The target was a dinitrogenase iron-molybdenum cofactor biosynthesis domain-containing protein from the Asgard group.

Target sequence: MKVAIPVSSKIDNPTMFNRFGRAKYFCIIETEDETAVFLDNPAVDARGGAGLRAVEFLVENGVQSVIVPQLGPNADRALRAANVSIFQGEQLPVKDLISKLKNEDLRKI

Starting nanobody, numbered sequentially along the chain: QVQLQESGGGLVQAGGSLRLSCAASGSIDNIAAMGWYRQAPGKQREFVAISGVLGTKYAGSVKGRFTISRDNAKNTVYLQMNSLEPEDTAVYYCNVRTLSNNYWGQGTQVTVSA

Backbone model:
Amino acid sequence: MKVAIPVSSKIDNPTMFNRFGRAKYFCIIETEDETAVFLDNPAVDARGGAGLRAVEFLVENGVQSVIVPQLGPNADRALRAANVSIFQGEQLPVKDLISKLKNEDLRKI
Amino acid sequence: QVQLQESGGGLVQAGGSLRLSCAASGSIDNIAAMGWYRQAPGKQREFVAISGVLGTKYAGSVKGRFTISRDNAKNTVYLQMNSLEPEDTAVYYCNVRTLSNNYWGQGTQVTVSA
Repeated sequence: MKVAIPVSSKIDNPTMFNRFGRAKYFCIIETEDETAVFLDNPAVDARGGAGLRAVEFLVENGVQSVIVPQLGPNADRALRAANVSIFQGEQLPVKDLISKLKNEDLRKI
Repeated sequence: QVQLQESGGGLVQAGGSLRLSCAASGSIDNIAAMGWYRQAPGKQREFVAISGVLGTKYAGSVKGRFTISRDNAKNTVYLQMNSLEPEDTAVYYCNVRTLSNNYWGQGTQVTVSA
């Protein structure tokens, strides 16, 4: 399962960033083998519609679930329309968030 | 596409060291992990080491003797092989994983003499 988490740096095991659409990067994790890549978020400097543009980007990259902080209504609606599962995250390292997701310890929104 | 250039193999006496390198070029965005596998004659290819965003893993048979590292600016992965034994004799293959694909090098021969 491909999971996206917003982050602000490309260091190993970064902490989740506190905004979805304006994150500099997304960490895309394949939960089955726990490999991950950083993708530059094309929406980070958008003058408007950053949340929607970020969702479109993630869907194009085959993302099936997100672990996110708060979402604006447009991003929330777009994720649901694309059948992307939404999990409530915290500002924790990506590895911890993936562990919580696998243990069903994250709230599905 | 990704192209892989391996180097550093050769002949070494037991107890010796070698350093393998593998440079990735081409469409090198979205590399998720880089690693090494090996295949001895008459055996199946086996995992050696992998380095990715979520950490590093080693096969039990090489843990403590081999060290994987990456230079992200050069898209290059290294395998430092210390305390080599004849059982380490194999063709070593570079492996690069992306979001969608799995790429293999042509392999480099490592031969450890008694």

All structures and binding outcomes described here were computed, not measured.

## Design 1

With A32V+L54Q, recognition of the target was predicted to deteriorate. The replacements enlarged a CDR1 side chain and made a CDR2 side chain polar. Neither this binder nor the starting one was placed reliably on the target, so contacts could not explain the loss.

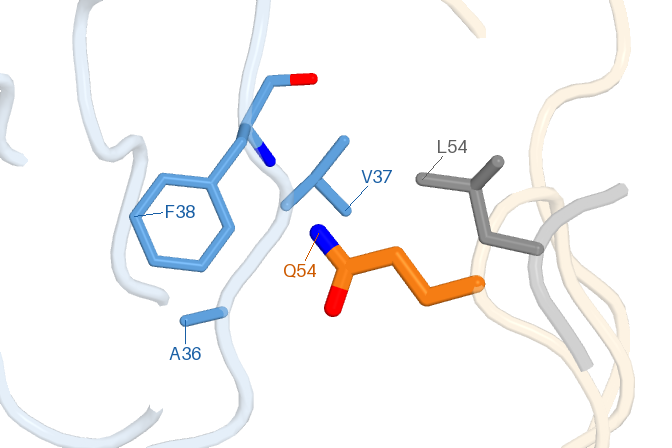
L54Q near target A36, V37 and F38, with the old binder laid onto the new pose; old side chains are gray, new ones orange and target residues blue. Only one of the repeated predictions is pictured each time, with dashes for its possible hydrogen bonds; the text counts only contacts that most of the models share.

## Design 2

I31L was assessed, and the predicted verdict was neutral. This CDR1 replacement moved a branch point while preserving size and hydrophobicity. The pose remained uncertain, and the starting sequence stayed the running best.

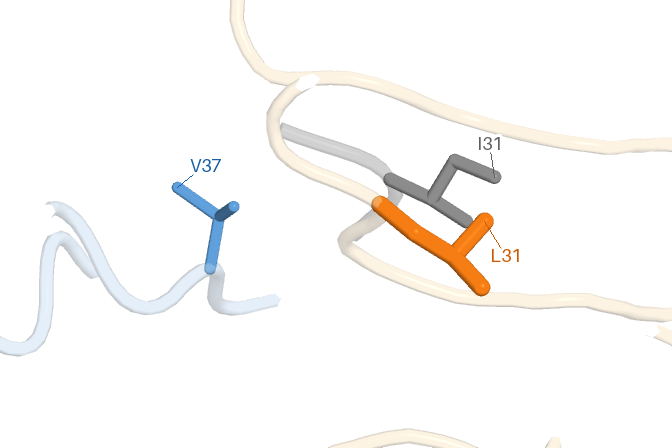
I31L beside target V37.

## Design 3

The binder with I31V+L54F was expected to bind less avidly than the running best. It had one carbon fewer in CDR1 and a new aromatic ring in CDR2, but no dependable pose to show which mattered.

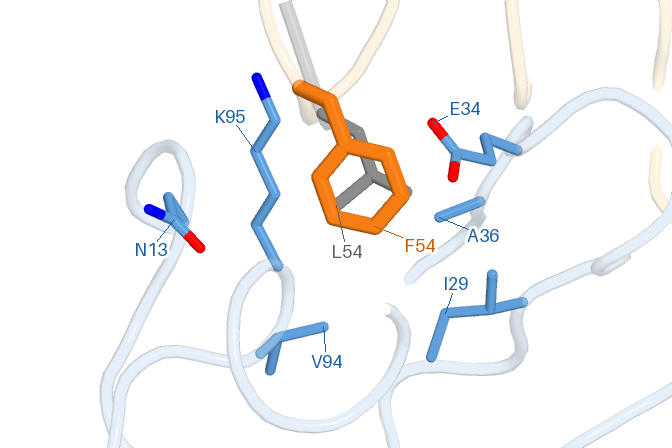
L54F with target I29, E34, A36 and V94.

## Design 4

Following N30D+L54I, predicted binding was worse than for the running best. CDR1 acquired a negative charge, while a CDR2 leucine became its beta-branched isomer. The binding mode was still unresolved, and neither replacement could be blamed individually.

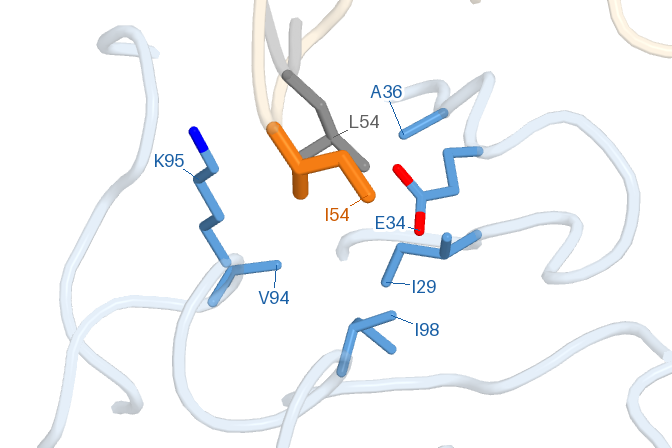
L54I with target I29, A36, V94 and K95.

## Design 5

With A32Y+A33T+V53F, modelled recognition deteriorated. All three replacements added bulk, two in CDR1 and one in CDR2. Crowding was a possible cause, but there were no trustworthy contacts to confirm it.

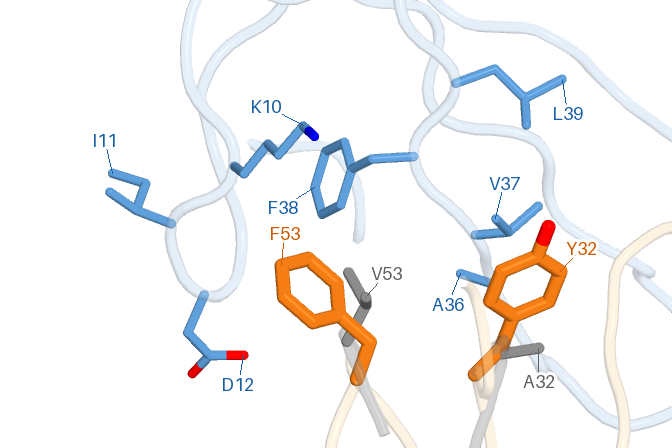
V53F and A32Y near target D12, A36, V37 and F38.

## Design 6

For L99A, the computed verdict was a loss. Trimming this CDR3 leucine to a methyl group left the pose unsettled, though the result suggested that a larger side chain was useful here.

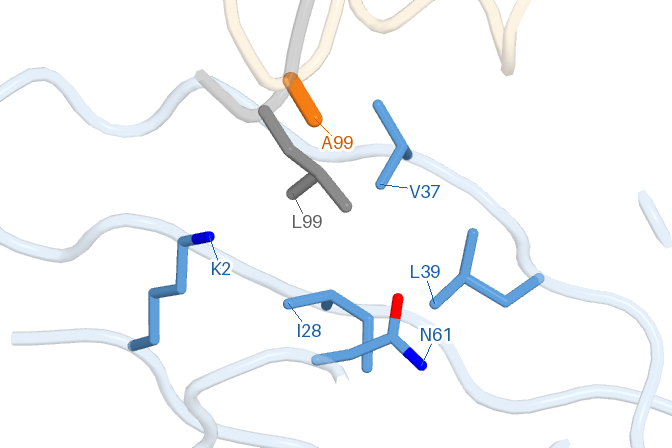
L99A with target V37, L39 and N61.

## Design 7

The binder with L99Y was expected to bind more avidly, and it became the running best. A credible pose now emerged. The CDR3 tyrosine packed against target V37, L39 and N61, and hydrogen-bonded to both the backbone and side chain of N61. Tyrosine probably suited this site because its ring could cover hydrophobic strand residues while its hydroxyl reached a polar partner.

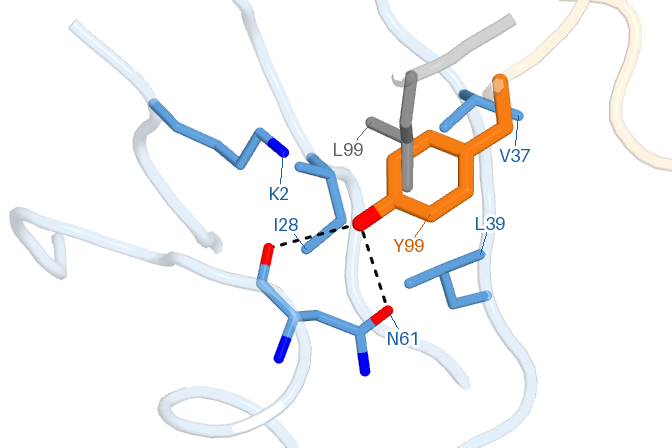
L99Y with target V37, L39 and N61.

## Design 8

Following A33V+V53I, the target was predicted to be bound worse than by the running best. Binder A33 had made no consistent contact, whereas V53 had rested on target A36 and F38 and formed a main-chain hydrogen bond with target N13. The new binder lacked a reliable pose. One extra carbon at 53 may have disturbed that fit, although A33V could equally have been responsible.

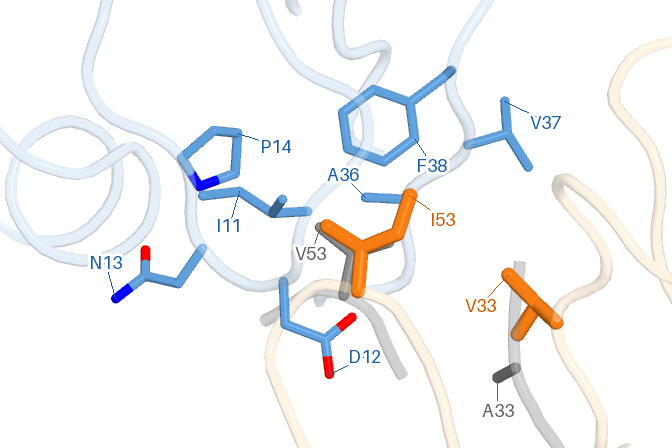
V53I and A33V near target N13, A36 and F38.

## Design 9

With L54F alone, predicted recognition deteriorated sharply. The binder's leucine had lain against target I29, E34 and A36, with a backbone hydrogen bond to target K95. With phenylalanine, the pose became uncertain. Both residues are hydrophobic, so shape was the likelier problem: a broad, rigid ring seemed a poor match for this site between strand and helix.

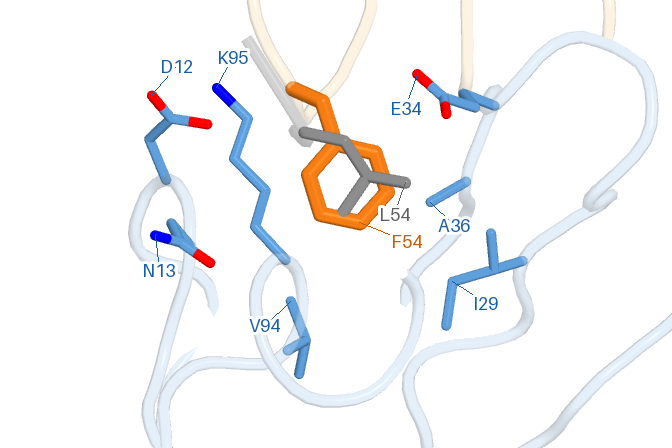
L54F with target I29, E34, A36 and K95.

## Design 10

The predicted verdict on N30M+A32T was a heavy loss. Binder N30 had contacted target V37 and hydrogen-bonded to the backbone of F38, while binder A32 had grazed target T35, A36 and V37. No dependable pose survived. Methionine could not reproduce the amide's hydrogen bonding, and threonine added a branch close to the target strand; either might have been costly.

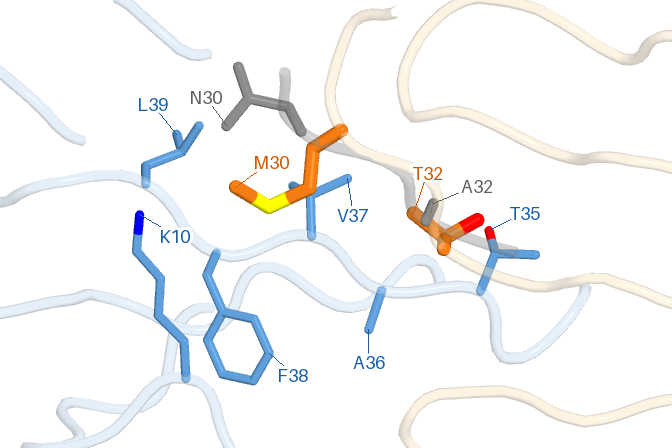
N30M and A32T along target T35, A36, V37 and F38.

## Design 11

The binder with T56N+R97K was expected to bind more avidly than the running best, and both replacements were carried forward. Position 56 in CDR2 had no lasting target contact before or after. In CDR3, R97 had formed a salt bridge with target D33, whereas K97 only brushed target D33 and T35. Binder L54 also lost its packing on target A36. These contact changes did not account for the gain.

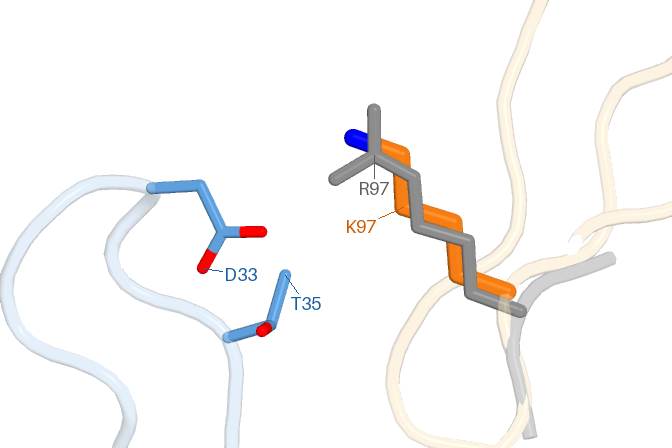
R97K with target D33 and T35.

## Design 12

Following Y99S, modelled binding was far worse than for the running best. Serine kept contact with target V37 but gave up the packing on L39 and the hydrogen bond to N61. A hydroxyl alone was evidently insufficient, presumably because the ring supplied both reach and hydrophobic surface.

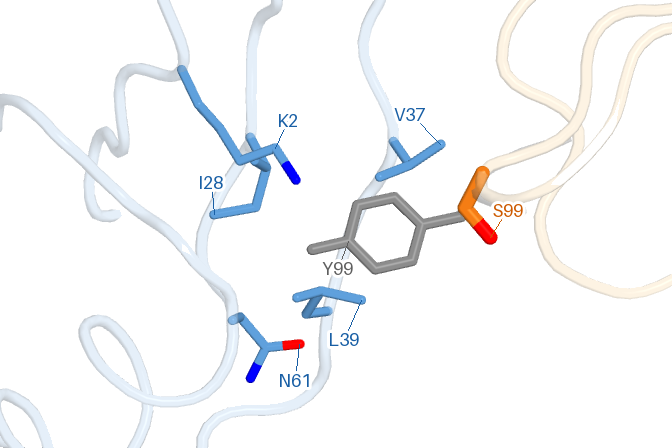
Y99S with target V37, L39 and N61.

## Design 13

With N30D+V53F+L54A, recognition was predicted to deteriorate severely, and the pose was no longer dependable. Aspartate removed the side-chain donor that binder N30 had offered the backbone of target F38. Phenylalanine enlarged the residue lying on target A36 and F38, and alanine shortened the one lying on target E34 and K95. Each was a plausible liability, but their effects could not be separated.

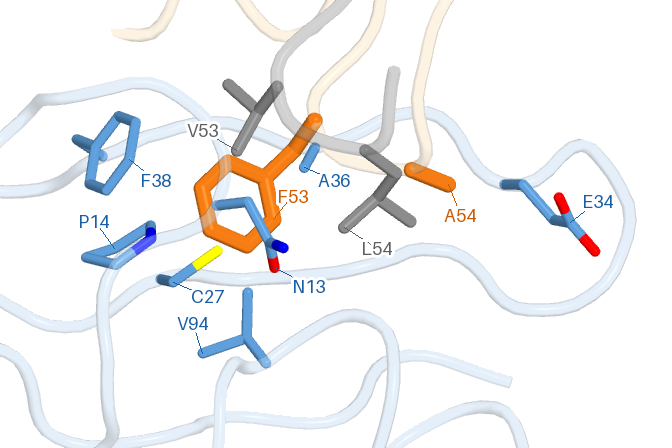
V53F and L54A with target N13, E34, A36 and F38.

## Design 14

For V53L+L54F+K57S, the computed verdict was a large loss, with no reliable pose. Both CDR2 packing residues grew, and serine removed the positive charge with which binder K57 had formed a salt bridge to target E34. L54F had already been damaging alone, so the result said little about the other two replacements.

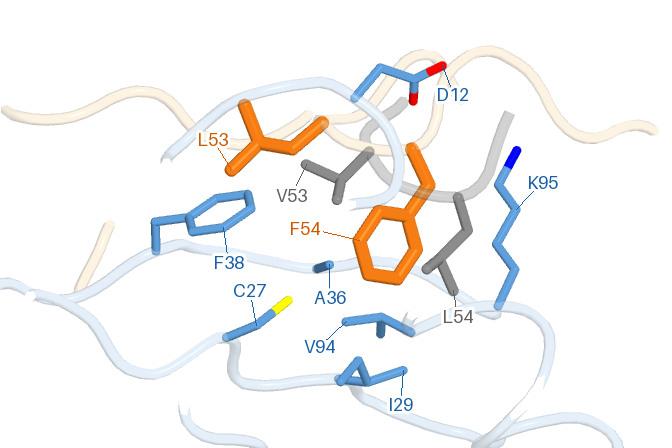
L54F and V53L with target I29, A36, F38 and K95.

## Design 15

The binder with D29N was expected to bind less avidly than the running best. Neither residue at this CDR1 position held a steady target contact. Yet binder N30 lost its hydrogen bond to the backbone of target F38, and binder Y99 lost its packing on target L39 and its bond to N61. The aspartate may have acted indirectly, by helping to position the loops.

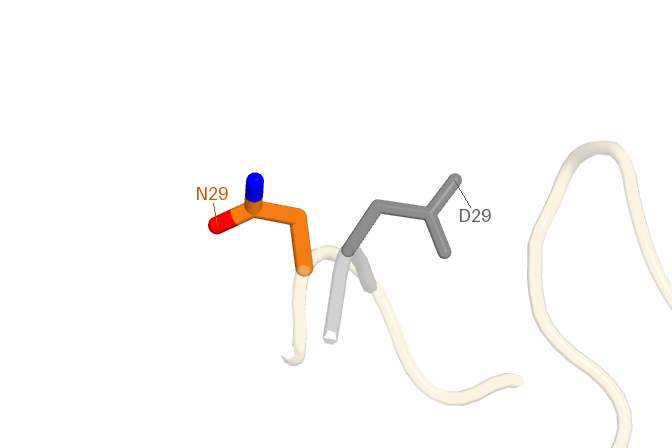
D29N, with no target residue close enough to be drawn.

## Design 16

Following K97R+Y99L, which restored the original CDR3, predicted binding was far worse than for the running best. R97 regained its salt bridge with target D33, L99 packed against target K2, V37, L39 and N61, and binder A32 and A33 settled against target A36 and T35, respectively. However, the hydrogen bonds from binder 99 to target N61 and from binder N30 to target F38 disappeared. Additional packing apparently could not replace those directional interactions, although this design did not isolate either replacement.

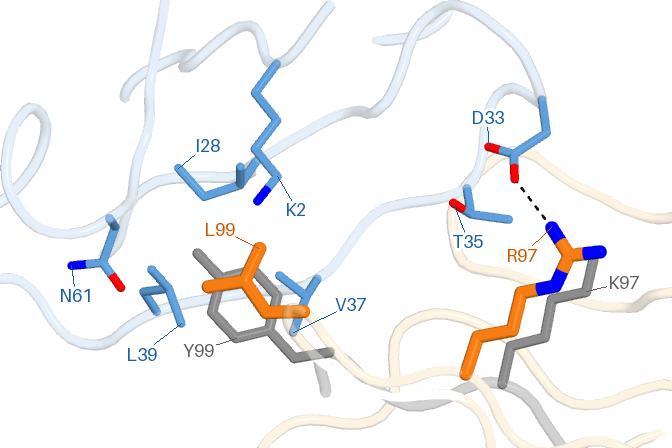
Y99L and K97R with target D33, V37, L39 and N61.

## Design 17

With A32Y+V53Y, modelled recognition deteriorated greatly, and the binder could not be placed with confidence. Large rings replaced two compact side chains, A32 beside target T35 to V37 and V53 on target A36 and F38. As in design 5, there may have been too little room for aromatics so close to the target strand.

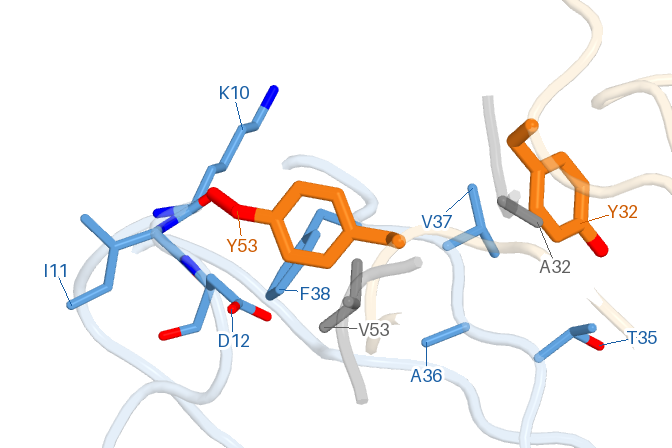
V53Y and A32Y with target T35, A36, V37 and F38.

## Design 18

For A33G+G52S+L54I, the predicted verdict was a gain, and this became the running best. Binder position 33 still only skimmed target T35. G52 had just touched target D12, whereas S52 hydrogen-bonded to the backbone of target E34. I54 gave up leucine's contacts with target K95, kept E34, and added the hydrophobic I29, A36 and V94. Elsewhere, binder A32 gained a main-chain hydrogen bond with target A36, and K97 packed on target D33 and T35.

The loops seemed to sit more snugly along the target, but no single replacement could be credited. L54I had also been part of a loss in design 4, with a different partner and background.

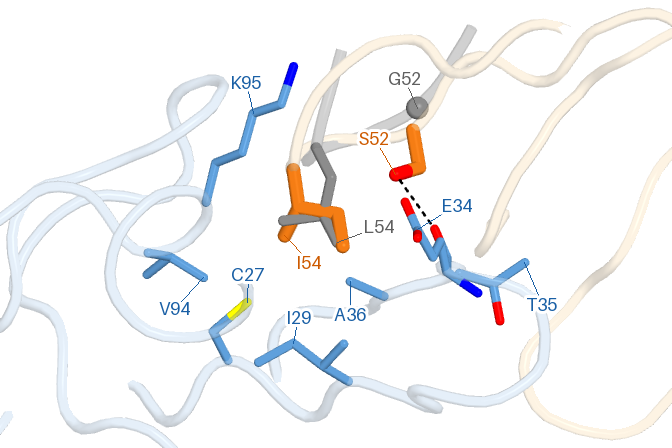
L54I and G52S with target I29, E34, A36 and V94.

## What the predictions favored

The best design overall carried A33G+G52S+L54I+T56N+R97K+L99Y. It had a confidently modelled interface and was predicted to bind far better than the start.

Its sequence: QVQLQESGGGLVQAGGSLRLSCAASGSIDNIAGMGWYRQAPGKQREFVAISSVIGNKYAGSVKGRFTISRDNAKNTVYLQMNSLEPEDTAVYYCNVKTYSNNYWGQGTQVTVSA

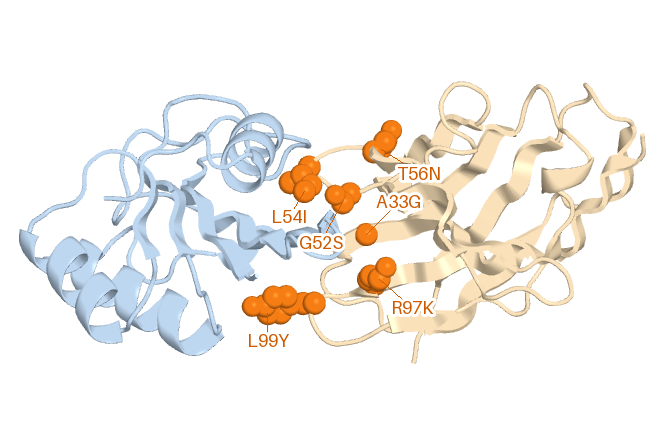
The whole final complex, with the target pale blue, the binder pale orange and side chains that differ from the start as orange spheres.

The modelled interface centred on the target strand from E34 to L39. The clearest preference was for tyrosine at binder 99, covering target V37 and L39 while hydrogen-bonding to N61. In CDR2, the predictions favored compact aliphatic residues: valine at 53 against target A36 and F38, and isoleucine or leucine at 54 near target I29 and E34. Small residues accompanied close backbone recognition, with binder A32 bonding to target A36, S52 to E34 and V53 to N13. Around this core, binder N30 rested on target V37, K97 lay against D33 and T35, and framework R70 formed a salt bridge with target D12.

Taken singly, the predictions argued against phenylalanine at binder 54, alanine or serine at 99, and asparagine in place of D29. Added bulk at 32, 33 or 53, and replacement of N30, also accompanied predicted losses, though only in combinations. Overall, they favored small side chains that let the backbones meet, well-fitted aliphatic packing, and a tyrosine that joined hydrophobic contact to a hydrogen bond.